# Side-chain edits in a minibinder against glucose 1-dehydrogenase

The target is glucose 1-dehydrogenase: MRLKDKVAIITGGGTGIGAATARLFAAEGARICVFGRRPEPLQTVVASIRADGGEALAVTGNVSDTADGQRLVDETLQAYDRVDILVSSAGTATLMKAVDTTDELWNSIIDTNLTGTFRIIRAVLPVMSAQQSGCVINVSSVLGQSGMKHTAAYSASKAGIDQLTRVLALEYASVGIRVNAVAPGWVDTPMTESVQAHDRMYAMLKDRHPLGRFGTPEEVAHAILYLSSAEAAWVTGTILSVDGGWTAQ

The starting binder is: SMTYAELQAEIQKLEEEVYSKIYAKIDALEDEDKVAEILDLVLFYINAADETDDPLTLLRQAHDNVMDV

Here is the predicted structure of the unmutated complex.
């Protein structure tokens, strides 16, 4: 068990990469707190972890709300007495031409993805500093490093997460805190099943990846697990691409 | 407001409508650069649908962007 007796907070822990990470961490011996806006997906993850003999709880809230972030930390401490790992996987997205991106839409994306990531990290840093140990993993994107039309707010937020990762890694290294990010590419979801029914389009989507396929949420979770483990003790300040070679080409 | 189950049913219904239109547009297009642009929009939607807290709005945005190509 690579995370035995570790306590992990996972924002966005009810779906996708966050849910896969929560399940994998629990299977590796961690006690889990999943956080997100919708209670139903969170409770599904908690139930699956408990059914396998793990420990988990859910906290409903919004990363963009400072009070919700403090309550998340307080509830985690009340249940588990420490915070060893933070995985920031919560986010939102939009597809909009730059000229049509209103200030409200722009601010909404930045506030959730970038500011919200910062707010949760800020809430855990005092705890990790007092412990003289901690690990933060931010879920960024290939779009933090590569461009795509109609993603201005989203891509700016992910590039911001990448640089925030580097700054915090430097600032908190002396108190034993490591800060890293993963930059996932395109992973399988239930949505790729419906695209698979259209042979021509699916083949074109797969062929855009050097490894010839989409990734899985579990494959990204394994990269997050490595960065969270004692095996990564010399790794801080990195943005690890997990993208089937997408950003290398 | 919708229940979670009602939201999931509405997403599925809209996805069927949107993907049918996207596939028809790709099949009708001869411009490889436009096809590539549509594929980027589809890739972004597929990846972000699992991340976003408002997948109905994102799906409508993806549809509108594809149709404008």

All structures and outcomes here are computed predictions, not laboratory measurements.

## Trial 1: Y4D and Y23M

With Y4D and Y23M, both in helix 1, predicted binding is on par with the running best, the starting design. Binder Tyr4 rests against target Arg38, Glu40 and Pro41; aspartate forms a salt bridge with Arg38 but lies near the like-charged Glu40. Methionine at 23 gives up tyrosine's hydrogen bond to the target's Ser194 backbone while staying against Met201. Gains and losses may cancel, and neither edit is kept.

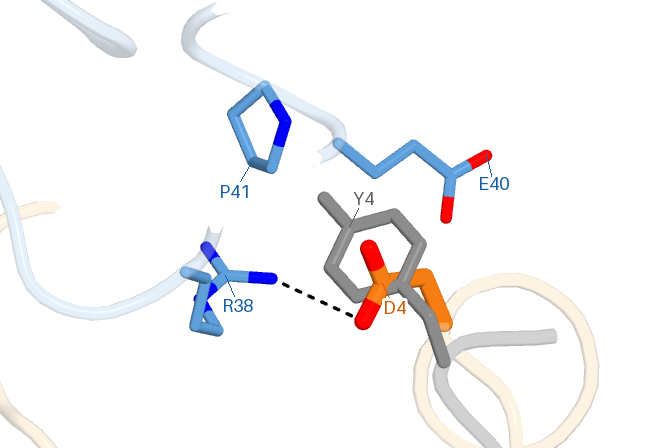
Y4D beside target Arg38, Glu40 and Pro41, with the old side chain gray, the new one orange and target residues blue. Here and below, any dashes link polar atoms that lie close in one sampled model; the discussion ignores those that don't recur across predictions.

## Trial 2: L58E

Should L58E be adopted, the target is predicted to be held more weakly. In binder helix 3, Leu58 packs against target Ala93 and Thr94. Glutamate hydrogen-bonds to Thr94 but leaves Ala93. The new bond probably fails to repay the cost of replacing nonpolar packing with a charge, so leucine stays.

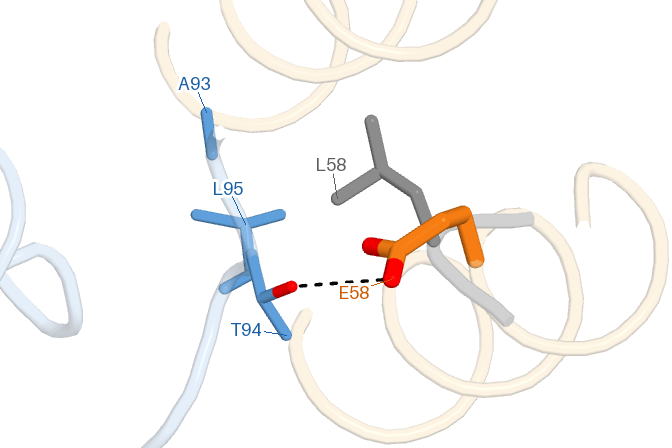
L58E beside target Ala93, Thr94 and Leu95.

## Trial 3: D40L and E51A

The computed verdict on D40L with E51A, in helix 2, is neutral for binding. Binder position 40 trades a salt bridge with target Arg208 for packing against Trp186 and Trp246. Alanine at 51 loses glutamate's hydrogen bond to target Tyr154 and its salt bridge with Lys158. New hydrophobic contact may offset the polar losses, though neither edit is tested alone. Both are set aside.

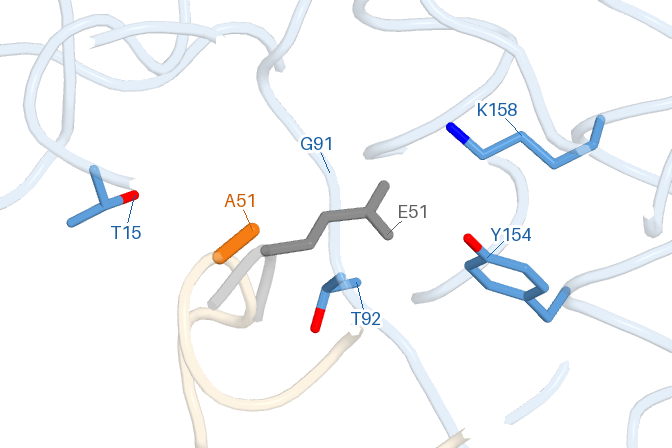
E51A near target Gly91, Tyr154 and Lys158.

## Trial 4: F44L

F44L leaves modelled affinity level with the running best. Binder Phe44 reaches from helix 2 into a pocket of target Ala93, Leu95, Leu143, Met148, Thr151 and Tyr154. Leucine retains Leu95, Met148 and Thr151, which suggests that partial hydrophobic filling suffices. Phe44 remains.

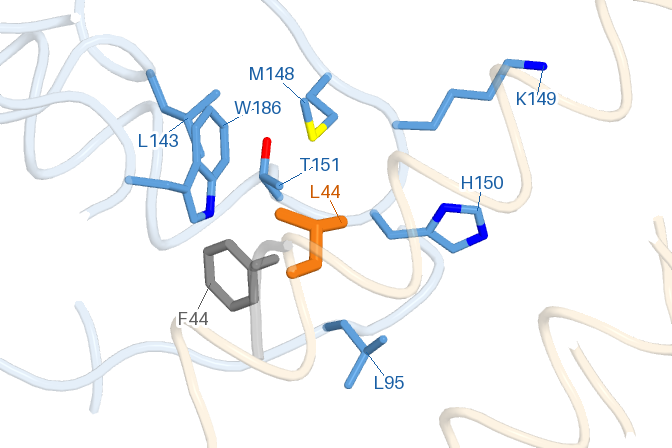
F44L among target Leu95, Leu143, Met148 and Thr151.

## Trial 5: L43N

If L43N is adopted, the target is expected to be held about as tightly. Binder Leu43, in helix 2, nestles among target Trp186, Leu205, Phe214 and Trp246, while asparagine touches only Trp186. The contacts do not explain why this loss is tolerated. The edit is not kept.

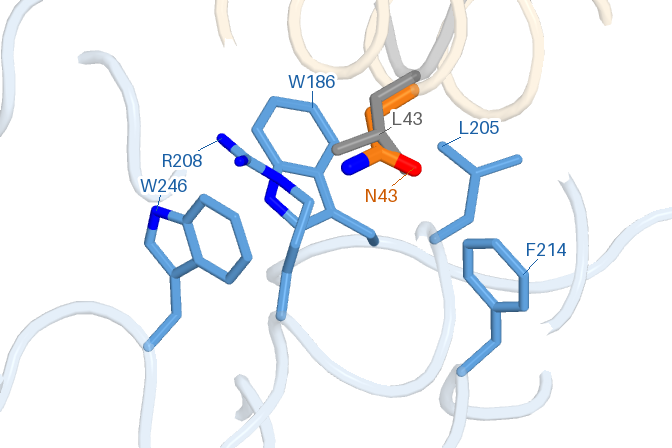
L43N among target Trp186, Leu205, Phe214 and Trp246.

## Trial 6: L43D

L43D is also computed to be neutral for binding. Aspartate keeps the contact with target Trp186 and adds a salt bridge to Arg208. Since asparagine does as well without that bridge, the position seems simply permissive. Leu43 stays.

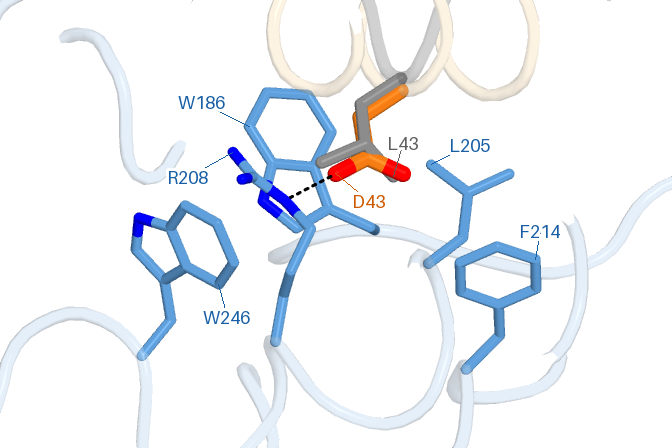
L43D near target Trp186, Arg208 and Trp246.

## Trial 7: L58I

With L58I, predicted binding is looser than in the running best. Isoleucine only grazes target Ala93 and Thr94, where leucine sits snugly. These isomers are similarly hydrophobic, but isoleucine branches closer to the backbone, so shape probably matters here as well as polarity. Leu58 is retained.

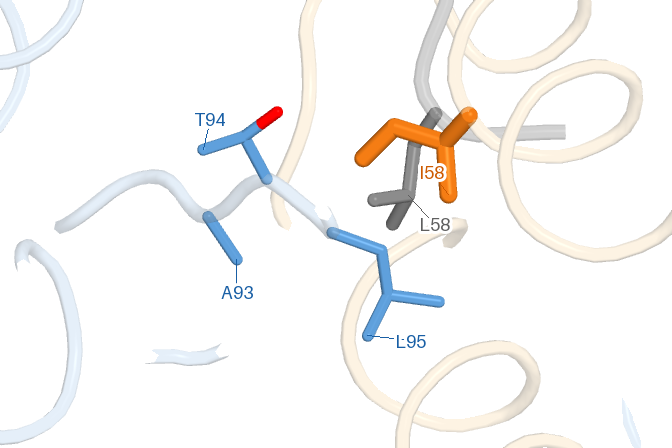
L58I beside target Ala93, Thr94 and Leu95.

## Trial 8: I26K

Should I26K be adopted, the predicted hold on the target becomes far weaker. In helix 1, binder Ile26 lies against target Met201, and its backbone hydrogen-bonds to Arg200. The variant cannot be placed reliably, so its contacts are unknown. A positive charge may be unwelcome beside that methionine and arginine. The edit is dropped.

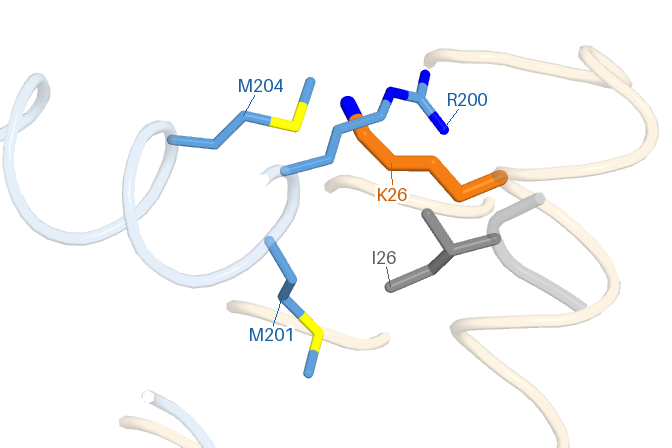
I26K laid onto the earlier design's pose, near target Arg200, Met201 and Met204.

## Trial 9: D53Q

The predicted verdict on D53Q is neutral for binding. Binder Asp53, in the loop after helix 2, forms a salt bridge with target Arg37 and a hydrogen bond to Thr92. Glutamine hydrogen-bonds to Arg37 and, through its backbone, to Thr92, so the charge appears dispensable. Asp53 remains.

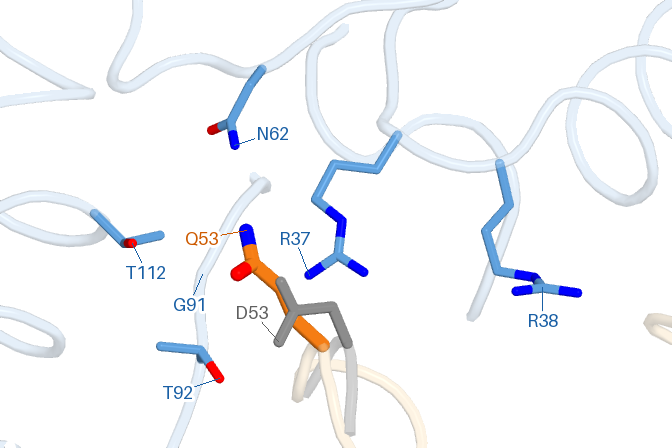
D53Q near target Arg37, Arg38 and Thr92.

## Trial 10: N47S

With N47S, the binder is predicted to bind more tightly than the running best. Both side chains at this helix 2 position touch target Trp186, but serine adds a hydrogen bond to the Val187 backbone. Binder Phe44 also reaches target Trp186, and binder Thr52 meets target Ala93. The smaller residue may let the helix settle closer. N47S is carried forward.

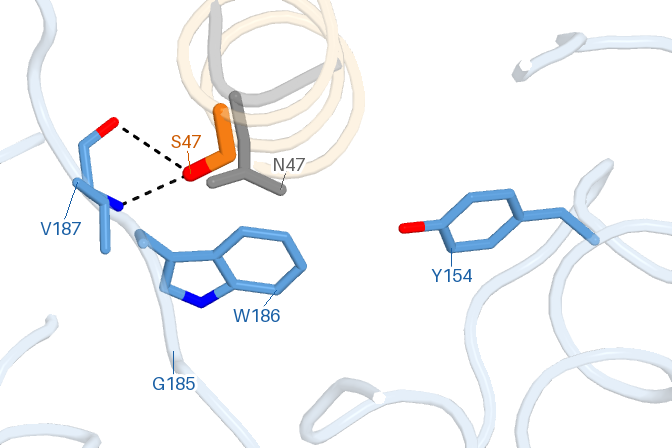
N47S beside target Tyr154, Trp186 and Val187.

## Trial 11: V42Y and L58A

If V42Y and L58A are adopted, the target is expected to be held far more weakly. Binder Val42, in helix 2, contacts target Leu205, while binder Leu58 covers target Ala93, Thr94 and Leu95. No trustworthy arrangement emerges for the variant. Tyrosine may crowd its site and alanine may leave a gap, but their effects cannot be separated. Neither is kept.

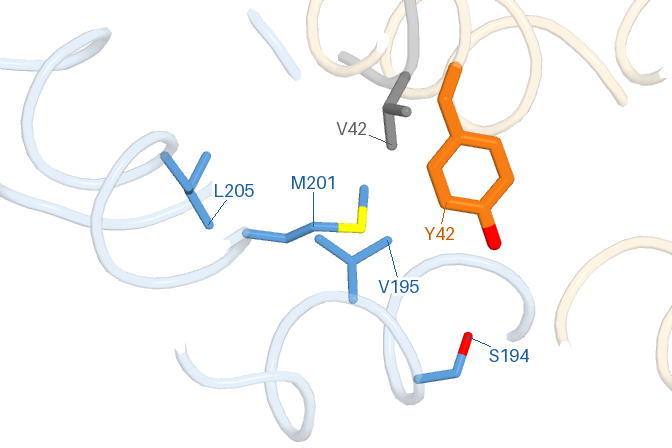
V42Y near target Val195, Met201 and Leu205.

## Trial 12: Y4F and S47N

Together, Y4F and S47N are computed to destabilize binding. Phenylalanine at binder position 4 keeps target Glu40 and Pro41 but loses Arg38. Asparagine at 47 forfeits the hydrogen bond to the target's Val187 backbone. Undoing the gain of trial 10 could account for the decline, leaving the share of Y4F uncertain. Tyr4 and Ser47 stay.

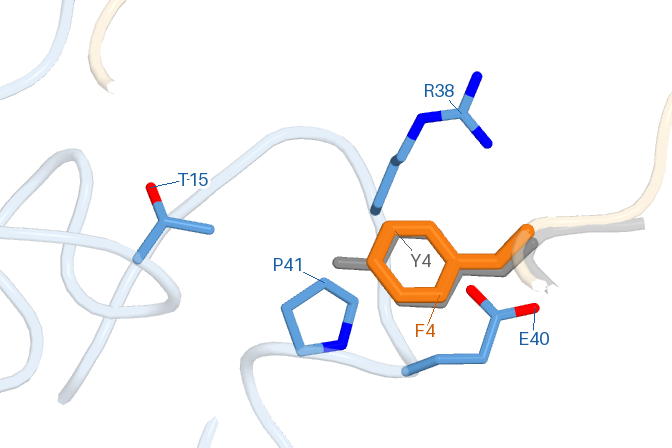
Y4F beside target Arg38, Glu40 and Pro41.

## Trial 13: T52R

T52R gives looser modelled binding than the running best. Binder Thr52, in the loop, hydrogen-bonds to target Thr92 and the Ala93 backbone. Arginine still touches both but bonds to neither, suggesting that a short hydroxyl side chain fits this spot better. Thr52 is retained.

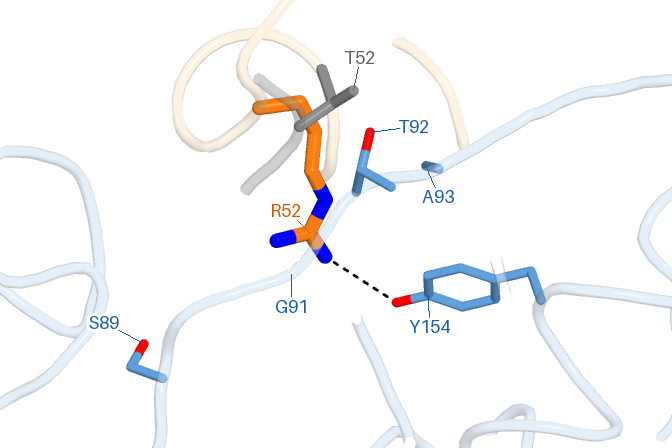
T52R beside target Gly91, Thr92 and Ala93.

## Trial 14: E15A and N65L

Should E15A and N65L be adopted, the target is predicted to be held more tightly. Binder position 15, in helix 1, only brushes the target before and after. In helix 3, Asn65 hydrogen-bonds to target His150 and the Leu95 backbone, whereas leucine packs against Leu95, Lys97 and His150. Burying this surface plausibly helps, as may alanine's preference for helices, but neither edit is isolated. Both are carried forward.

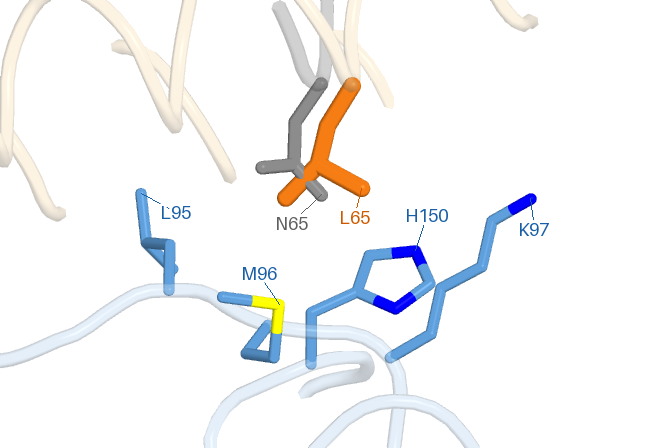
N65L among target Leu95, Lys97 and His150.

## Trial 15: I11V and Y45T

The computed verdict on I11V with Y45T is stabilizing for binding. Binder Ile11 in helix 1 and Tyr45 in helix 2 both press on target Met191, which their smaller replacements scarcely reach. Binder Leu59 now contacts that methionine, and binder Tyr23 meets target His198. Less bulk may let the helices close around Met191 more comfortably, though the credit cannot be divided. Both edits are kept.

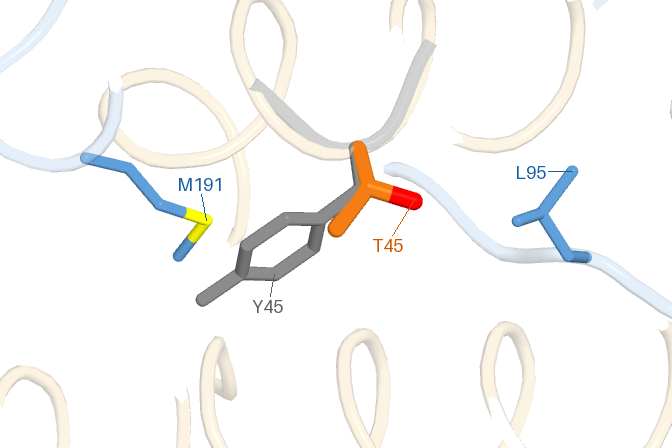
Y45T near target Leu95 and Met191.

## What this target wants from a binder

The overall best carries I11V, E15A, Y45T, N47S and N65L, and is predicted to bind far better than the start: SMTYAELQAEVQKLAEEVYSKIYAKIDALEDEDKVAEILDLVLFTISAADETDDPLTLLRQAHDLVMDV

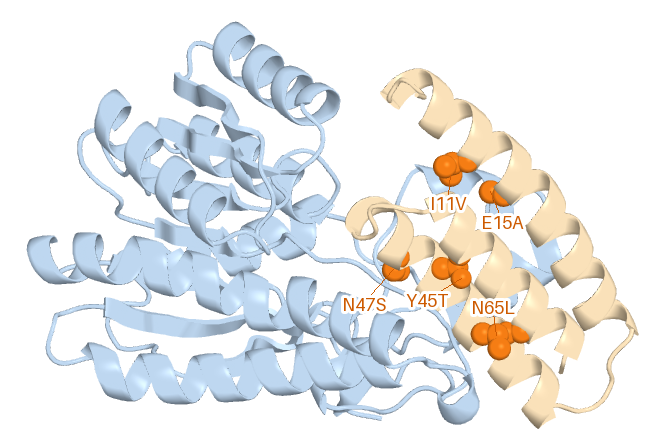
The final complex, with the target pale blue, the binder pale orange and side chains that differ from the start as orange spheres.

Along helix 2 and the following loop, the predictions favor small hydroxyl side chains: binder Ser47 against the target's Val187 backbone, and binder Thr52 against target Thr92. On the flanking helices they favor fitted hydrophobic residues, with binder Ile26 on target Met201 and binder Leu58 on target Thr94 and Leu95. They also favor two pairs of binder changes: Leu65 with Ala15, and the smaller Val11 with Thr45 around target Met191.

Binder Leu43 and Phe44 fill hydrophobic pockets yet tolerate the replacements tried, as does Asp53 in the loop, so extensive contact need not make a residue essential. The predictions disfavor lysine at 26, asparagine at 47, arginine at 52, glutamate or isoleucine at 58, and tyrosine at 42 combined with alanine at 58.